# Reading a nanobody interface, change by change

Our target is a transcriptional regulator.

Target sequence: MLWYEIISEEERKTYIKRIEFHLRNWKNYKAAVLNLERRMEKEQKNGLAVKERNAEYRIDAEKRLYQFLLDSMETAVSELDELERKLVECRYIHNWSMGKCAMEIGYSEKTLFLMKKSLLDKLLVSLAAITNI

Starting nanobody, numbered sequentially along the chain: QVQLVESGGALVQPGGSLRLSCAASGFSLSTGYTRWYRQAPGKEREWVAGILGSSGRTSYEDSVKGRFTISRDDARNTVYLQMNSLKPEDTAVYYCAKLELGDDGYLIDYWGQGTQVTVSS

Modelled complex:
Amino acid sequence: MLWYEIISEEERKTYIKRIEFHLRNWKNYKAAVLNLERRMEKEQKNGLAVKERNAEYRIDAEKRLYQFLLDSMETAVSELDELERKLVECRYIHNWSMGKCAMEIGYSEKTLFLMKKSLLDKLLVSLAAITNI
Amino acid sequence: QVQLVESGGALVQPGGSLRLSCAASGFSLSTGYTRWYRQAPGKEREWVAGILGSSGRTSYEDSVKGRFTISRDDARNTVYLQMNSLKPEDTAVYYCAKLELGDDGYLIDYWGQGTQVTVSS
């Protein structure tokens, strides 16, 4: 039995909102990892003070969280077909309206809504680990 | 410039071992999901193994479990595929691949050019 078969409709809606939030923030997560790497290098160069070890721990923990989010999304999206990937790009990465996505992809808005529903059902399974963060 | 380059393919006898390398330039393999695929003549490309960036968690196709090991060296920005107990059916061109979100907002699957592995007596 798949886990999404035992959750309420309201829980499902909440989890979909988190998935959509993560997809919209994919580029921000990439930037965050790069920024945290630069901050870690600075802390390691200045590692003479004992309190600097706590800063290194916090920076590393935060970076690993973003890396886990990125790992999850890259894995899940790598298994999507070409059209599903285009929908992710248009709707979530570029944050276009469904109408604009339909115009640019060359499908009806109704078709894209159905595809979006199917896509999110797949992502509920493949991104289950990040639905609560 | 973003690039993946495979190396290490060779002719090897059955039961032999080989280590493939996938070196990345222009982006890091420490995040995301790096995968090995293979394609035998006349067959479709098939997934072989994958490694998650930060956690290092690995996964394998059933036919290679226990024989192949995927690993990563962050200092060299390189992913390896250690292949032991090689069989003639492992003969294929081996590719590494990684999905990236480009700066322009497009999802791009980067693939190497492949490295030939031939298992023959």

Every structure and binding effect here is a computed estimate that awaits experimental confirmation.

## Round 1: Position 35

We begin in the binder's CDR1, with R to F at position 35. Predicted affinity drops sharply. R35 only grazes the target's S78, yet with phenylalanine there, no reliable binding pose emerges. So light a contact does not explain so large a loss, and we keep the starting design.

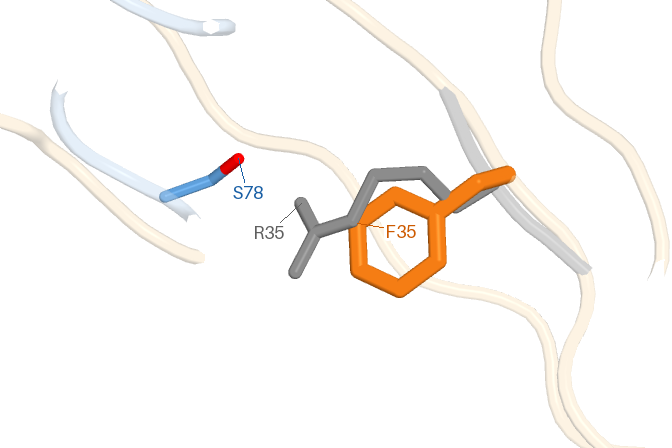
R to F at position 35 is laid onto the earlier pose near target S78, with the old side chain gray, the new one orange and the target blue. Only one of the repeated predictions is pictured each time, with dashes for its possible hydrogen bonds; some don't hold up in repeat predictions, and the text doesn't count them.

## Round 2: Position 106

Next, in CDR3, comes Y to E at position 106. Checked in silico, it looks like a wash. The tyrosine rests against the target's E89 and H94, while glutamate only brushes E89, and the binder's G105 loses its backbone hydrogen bond to H94. Those contacts seem dispensable in this setting, but with nothing gained, Y106 stays.

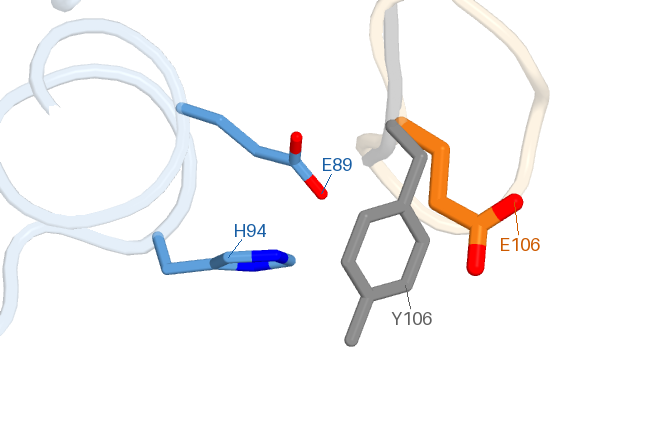
Y to E at position 106 is shown with target E89 and H94.

## Round 3: Positions 30, 32 and 99

Now take three changes together: S to V at position 30, G to Q at position 32 and L to Y at position 99. The model suggests that they leave affinity far lower than before, and it cannot place the binder with confidence.

S30 makes little contact, but the G32 backbone hydrogen-bonds to target D71, and L99 nestles against target E74, V77 and S78. Larger side chains may crowd this helix, though we cannot single out one change. None is kept.

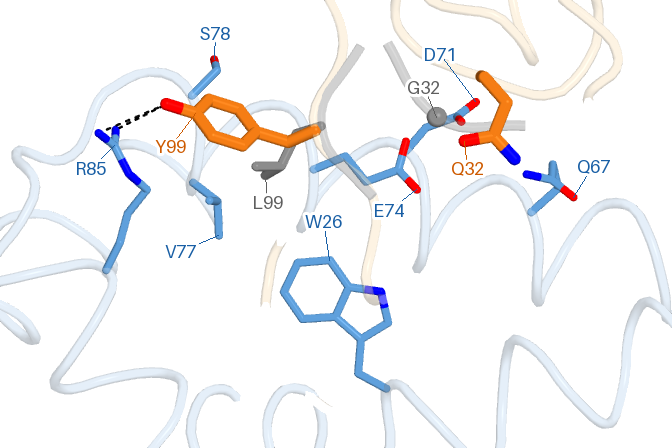
L to Y at position 99 and G to Q at position 32 appear with target residues including D71, E74, V77 and S78.

## Round 4: Positions 31, 35 and 105

Here we have T to M at position 31, R to E at position 35 and G to P at position 105. The modelled complex is likely much looser than with the best design so far.

Originally, T31 leans on target Q67, R35 skims target S78, and the G105 backbone bonds to target H94. The variant has no dependable pose. Proline could distort CDR3, or the charge reversal could be costly, but the effects are entangled. We leave all three behind.

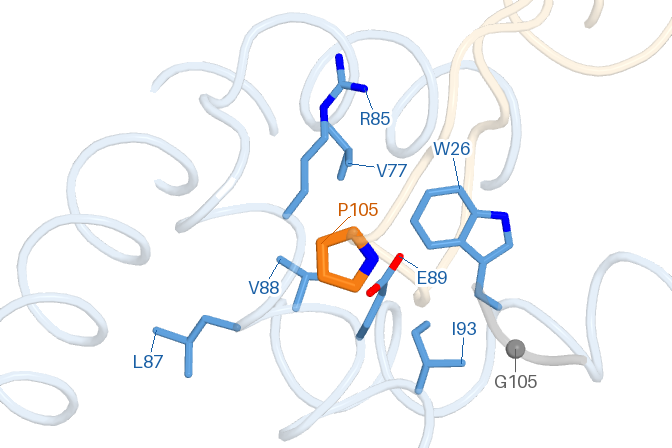
G to P at position 105 is overlaid on the earlier pose, with target residues including V88, E89 and I93.

## Round 5: Position 107

Consider L to E at position 107. Predicted affinity goes down steeply. The leucine sits against the target's W26, V88 and E89, and its backbone hydrogen-bonds to E89. With glutamate, no convincing pose remains. Burying a charge against nonpolar side chains, beside another acid, is probably expensive. L107 stays.

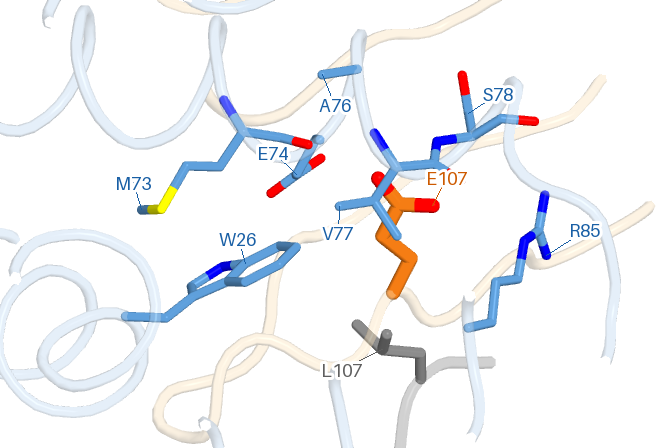
L to E at position 107 is laid onto the earlier pose, with target residues including W26, V77 and R85.

## Round 6: Position 104

What about D to S at position 104? In silico, binding looks about the same. Both side chains barely reach the target's H94, which suggests that the charge does little at the interface. We keep D104.

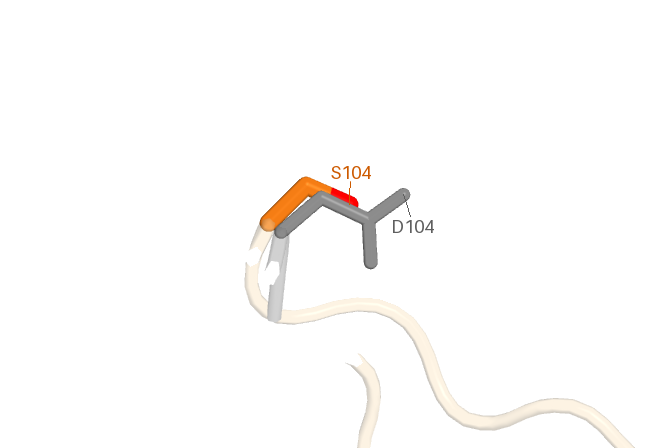
D to S at position 104 is shown with no target residue close enough to draw.

## Round 7: Position 35

We return to CDR1 with R to G at position 35. The model puts affinity far lower than before. Arginine's glancing contact with target S78 gives way to an uncertain pose for the whole binder.

Both a bulky ring and the absence of a side chain have now fared poorly here. Perhaps arginine supports the binder's own loops or its charge balance, although the contacts cannot tell us. R35 stays.

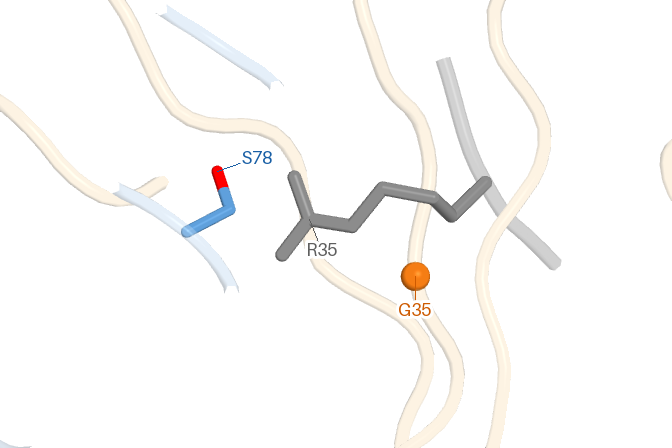
R to G at position 35 is shown beside target S78.

## Round 8: Position 30

With S to A at position 30, the modelled complex is likely no different from that of the best design so far. Serine lightly touches the target's E37 and Q67, and alanine makes no lasting contact. The hydroxyl appears to contribute little, and the change is not carried forward.

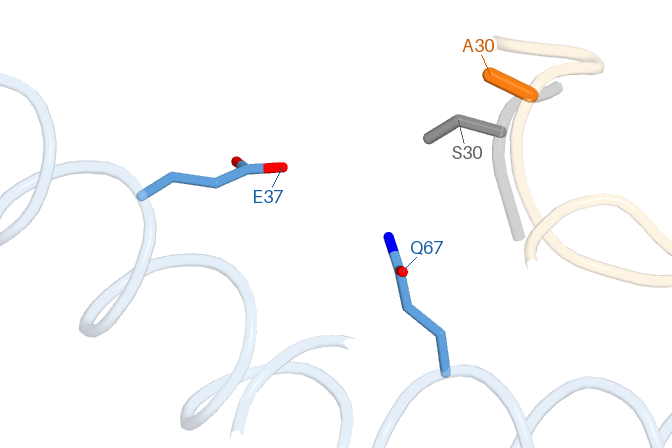
S to A at position 30 is shown with target E37 and Q67.

## Round 9: Position 103

Next is D to E at position 103. Predicted affinity stays about the same. Both residues make a backbone hydrogen bond with target K27, so the extra methylene preserves the contact as well as the charge. We continue with D103.

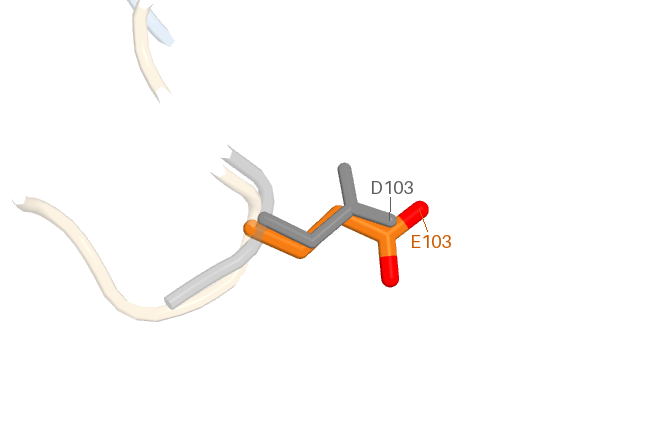
D to E at position 103 appears with no target residue near enough to include.

## Round 10: Positions 31, 33 and 54

This round combines T to N at position 31, Y to D at position 33 and S to R at position 54. Checked in silico, it looks like a major downgrade, with no trustworthy pose.

Beforehand, T31 meets target Q67, Y33 lies against target T75, and S54 touches Q67 while hydrogen-bonding to target D71 through backbone and side chain. Aspartate gives up the aromatic surface, and arginine may not fit where serine does. Any of the three could contribute, and we keep none.

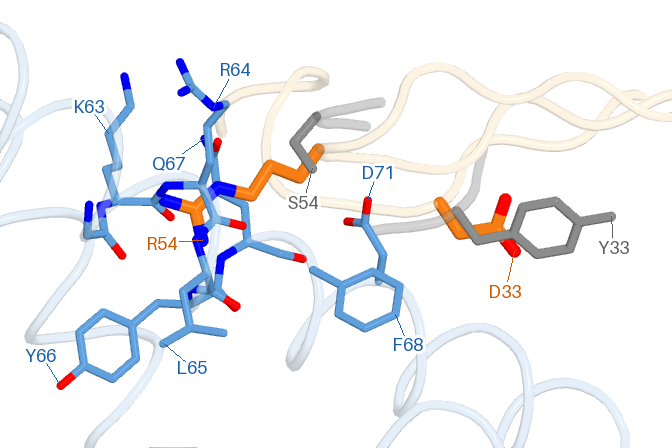
S to R at position 54 and Y to D at position 33 are overlaid on the earlier pose, with target residues including Q67, F68 and D71.

## Round 11: Position 109

Now take D to P at position 109. The model suggests that this leaves affinity much lower. D109 forms a salt bridge with the target's R85, whereas the proline variant cannot be placed reliably. Proline both removes the charge and constrains the backbone, and either could matter. D109 stays.

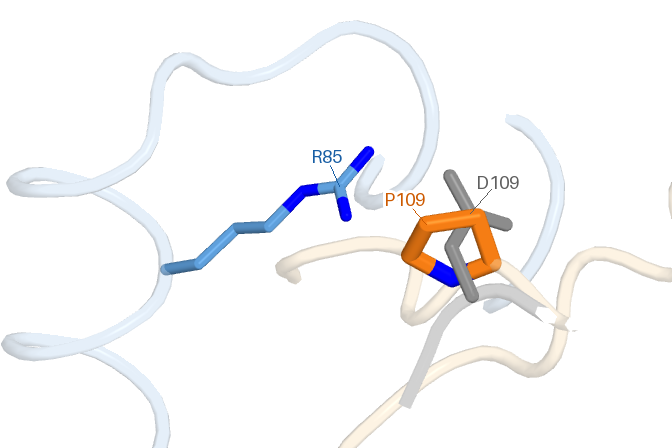
D to P at position 109 is laid onto the earlier pose beside target R85.

## Round 12: Position 102

With G to T at position 102, the modelled complex is likely tighter than with the best design so far. Neither residue holds a steady contact with the target, so contacts do not explain the gain. One possibility is that threonine, being less flexible, steadies CDR3. We carry T102 forward.

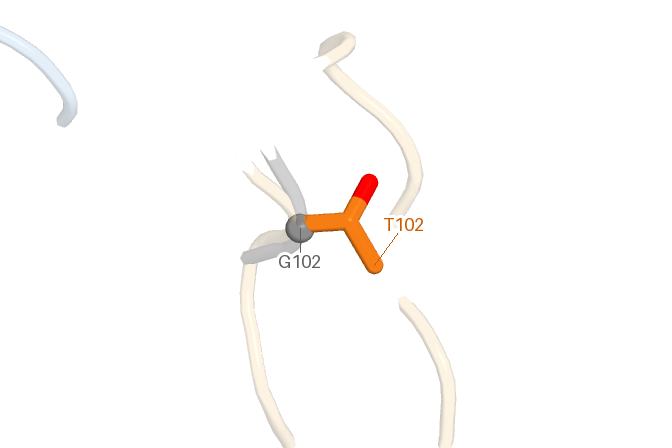
G to T at position 102 is shown with no target residue within drawing range.

## Round 13: Positions 52, 106 and 108

To that design we add L to I at position 52, Y to E at position 106 and I to R at position 108. Predicted affinity goes up.

In CDR2, L52 only skims target D71 and T75, while I52 settles against D71. Position 108 has no persistent target contact either way. E106 again gives up tyrosine's packing on target E89 and H94, and the bond from binder G105 to H94 disappears. Binder L99 also loses its contact with target S78. A closer fit at position 52 may help, but no change is isolated. All three go forward.

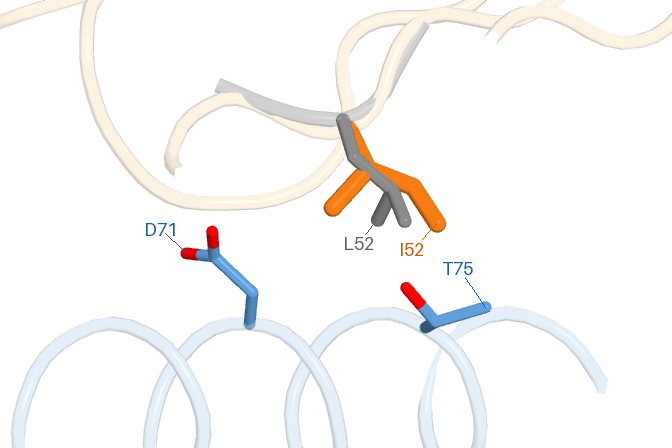
L to I at position 52 is shown with target D71 and T75.

## Round 14: Positions 32, 106 and 109

Next come G to M at position 32, E to R at position 106 and D to W at position 109. In silico, binding looks far weaker.

M32 loses glycine's backbone bond to target D71 and merely brushes D71 and E74. W109 trades the salt bridge with target R85 for packing on S78. Binder T31 and L99 also lose contact with target Q67 and E74, respectively.

There are gains, including salt bridges from binder R106 to target E89 and from binder R35 to target E79. Apparently they cannot offset the losses, and we keep none of these changes.

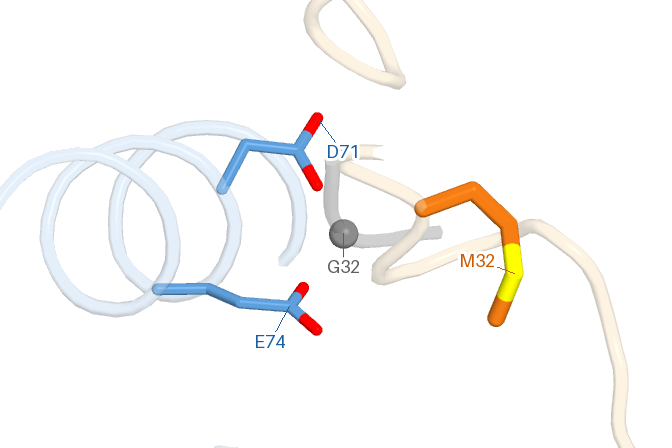
G to M at position 32 is shown with target D71 and E74.

## Round 15: Position 106

Now consider E to Y at position 106. The model suggests that it leaves affinity higher than before. Where glutamate hardly reaches target E89, tyrosine lies against both E89 and H94, and binder G105 regains its backbone bond to H94.

An aromatic ring plausibly suits this patch better than an acid beside an acid. Yet the opposite swap is neutral in round 2, so the benefit seems to depend on the rest of the binder. We keep Y106.

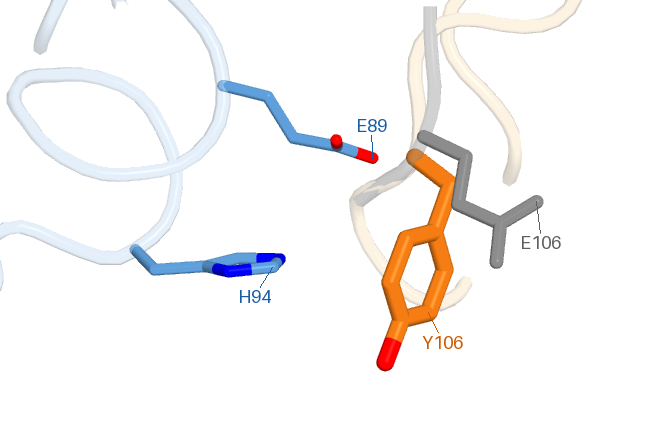
E to Y at position 106 is shown with target E89 and H94.

## What this target wants

The best design overall comes from round 15, and its predicted binding is far better than the start's. It carries L to I at position 52, G to T at position 102 and I to R at position 108.

Final sequence: QVQLVESGGALVQPGGSLRLSCAASGFSLSTGYTRWYRQAPGKEREWVAGIIGSSGRTSYEDSVKGRFTISRDDARNTVYLQMNSLKPEDTAVYYCAKLELTDDGYLRDYWGQGTQVTVSS

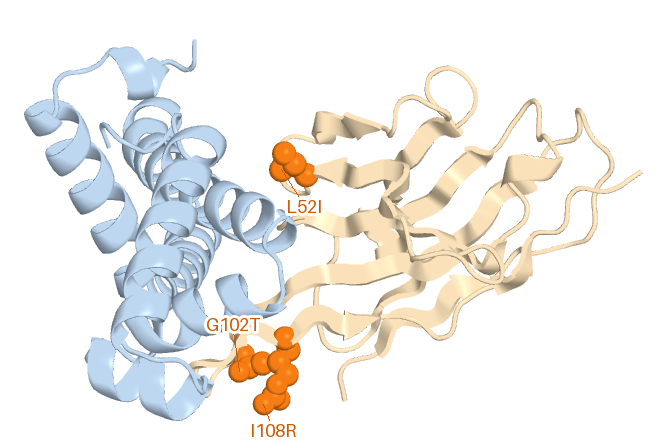
The whole final complex shows the target in pale blue and the binder in pale orange, with side chains that differ from the start as orange spheres.

The predictions favor a CDR3 that lays nonpolar side chains on the target's helices: L99 against E74 and V77, L101 against W26, K27, K30 and I93, and L107 against W26, V77, R85, V88 and E89. Around these, binder K98 and D109 pair with the opposite charges of target E74 and R85, and aromatic Y106 covers target E89 and H94.

Near target D71, they favor the small, hydrogen-bonding G32 and S54, with I52 packed alongside and Y33 on target T75 and S78. They also favor keeping the binder's R35 and T102, whose value the contacts leave unexplained. Binder positions 30, 103 and 104 tolerate the modest changes tried.

The predictions argue against an acid at position 107, proline at 109 and replacing R35. Less certainly, because those changes come in groups, they also discourage extra bulk at positions 32, 54 and 99.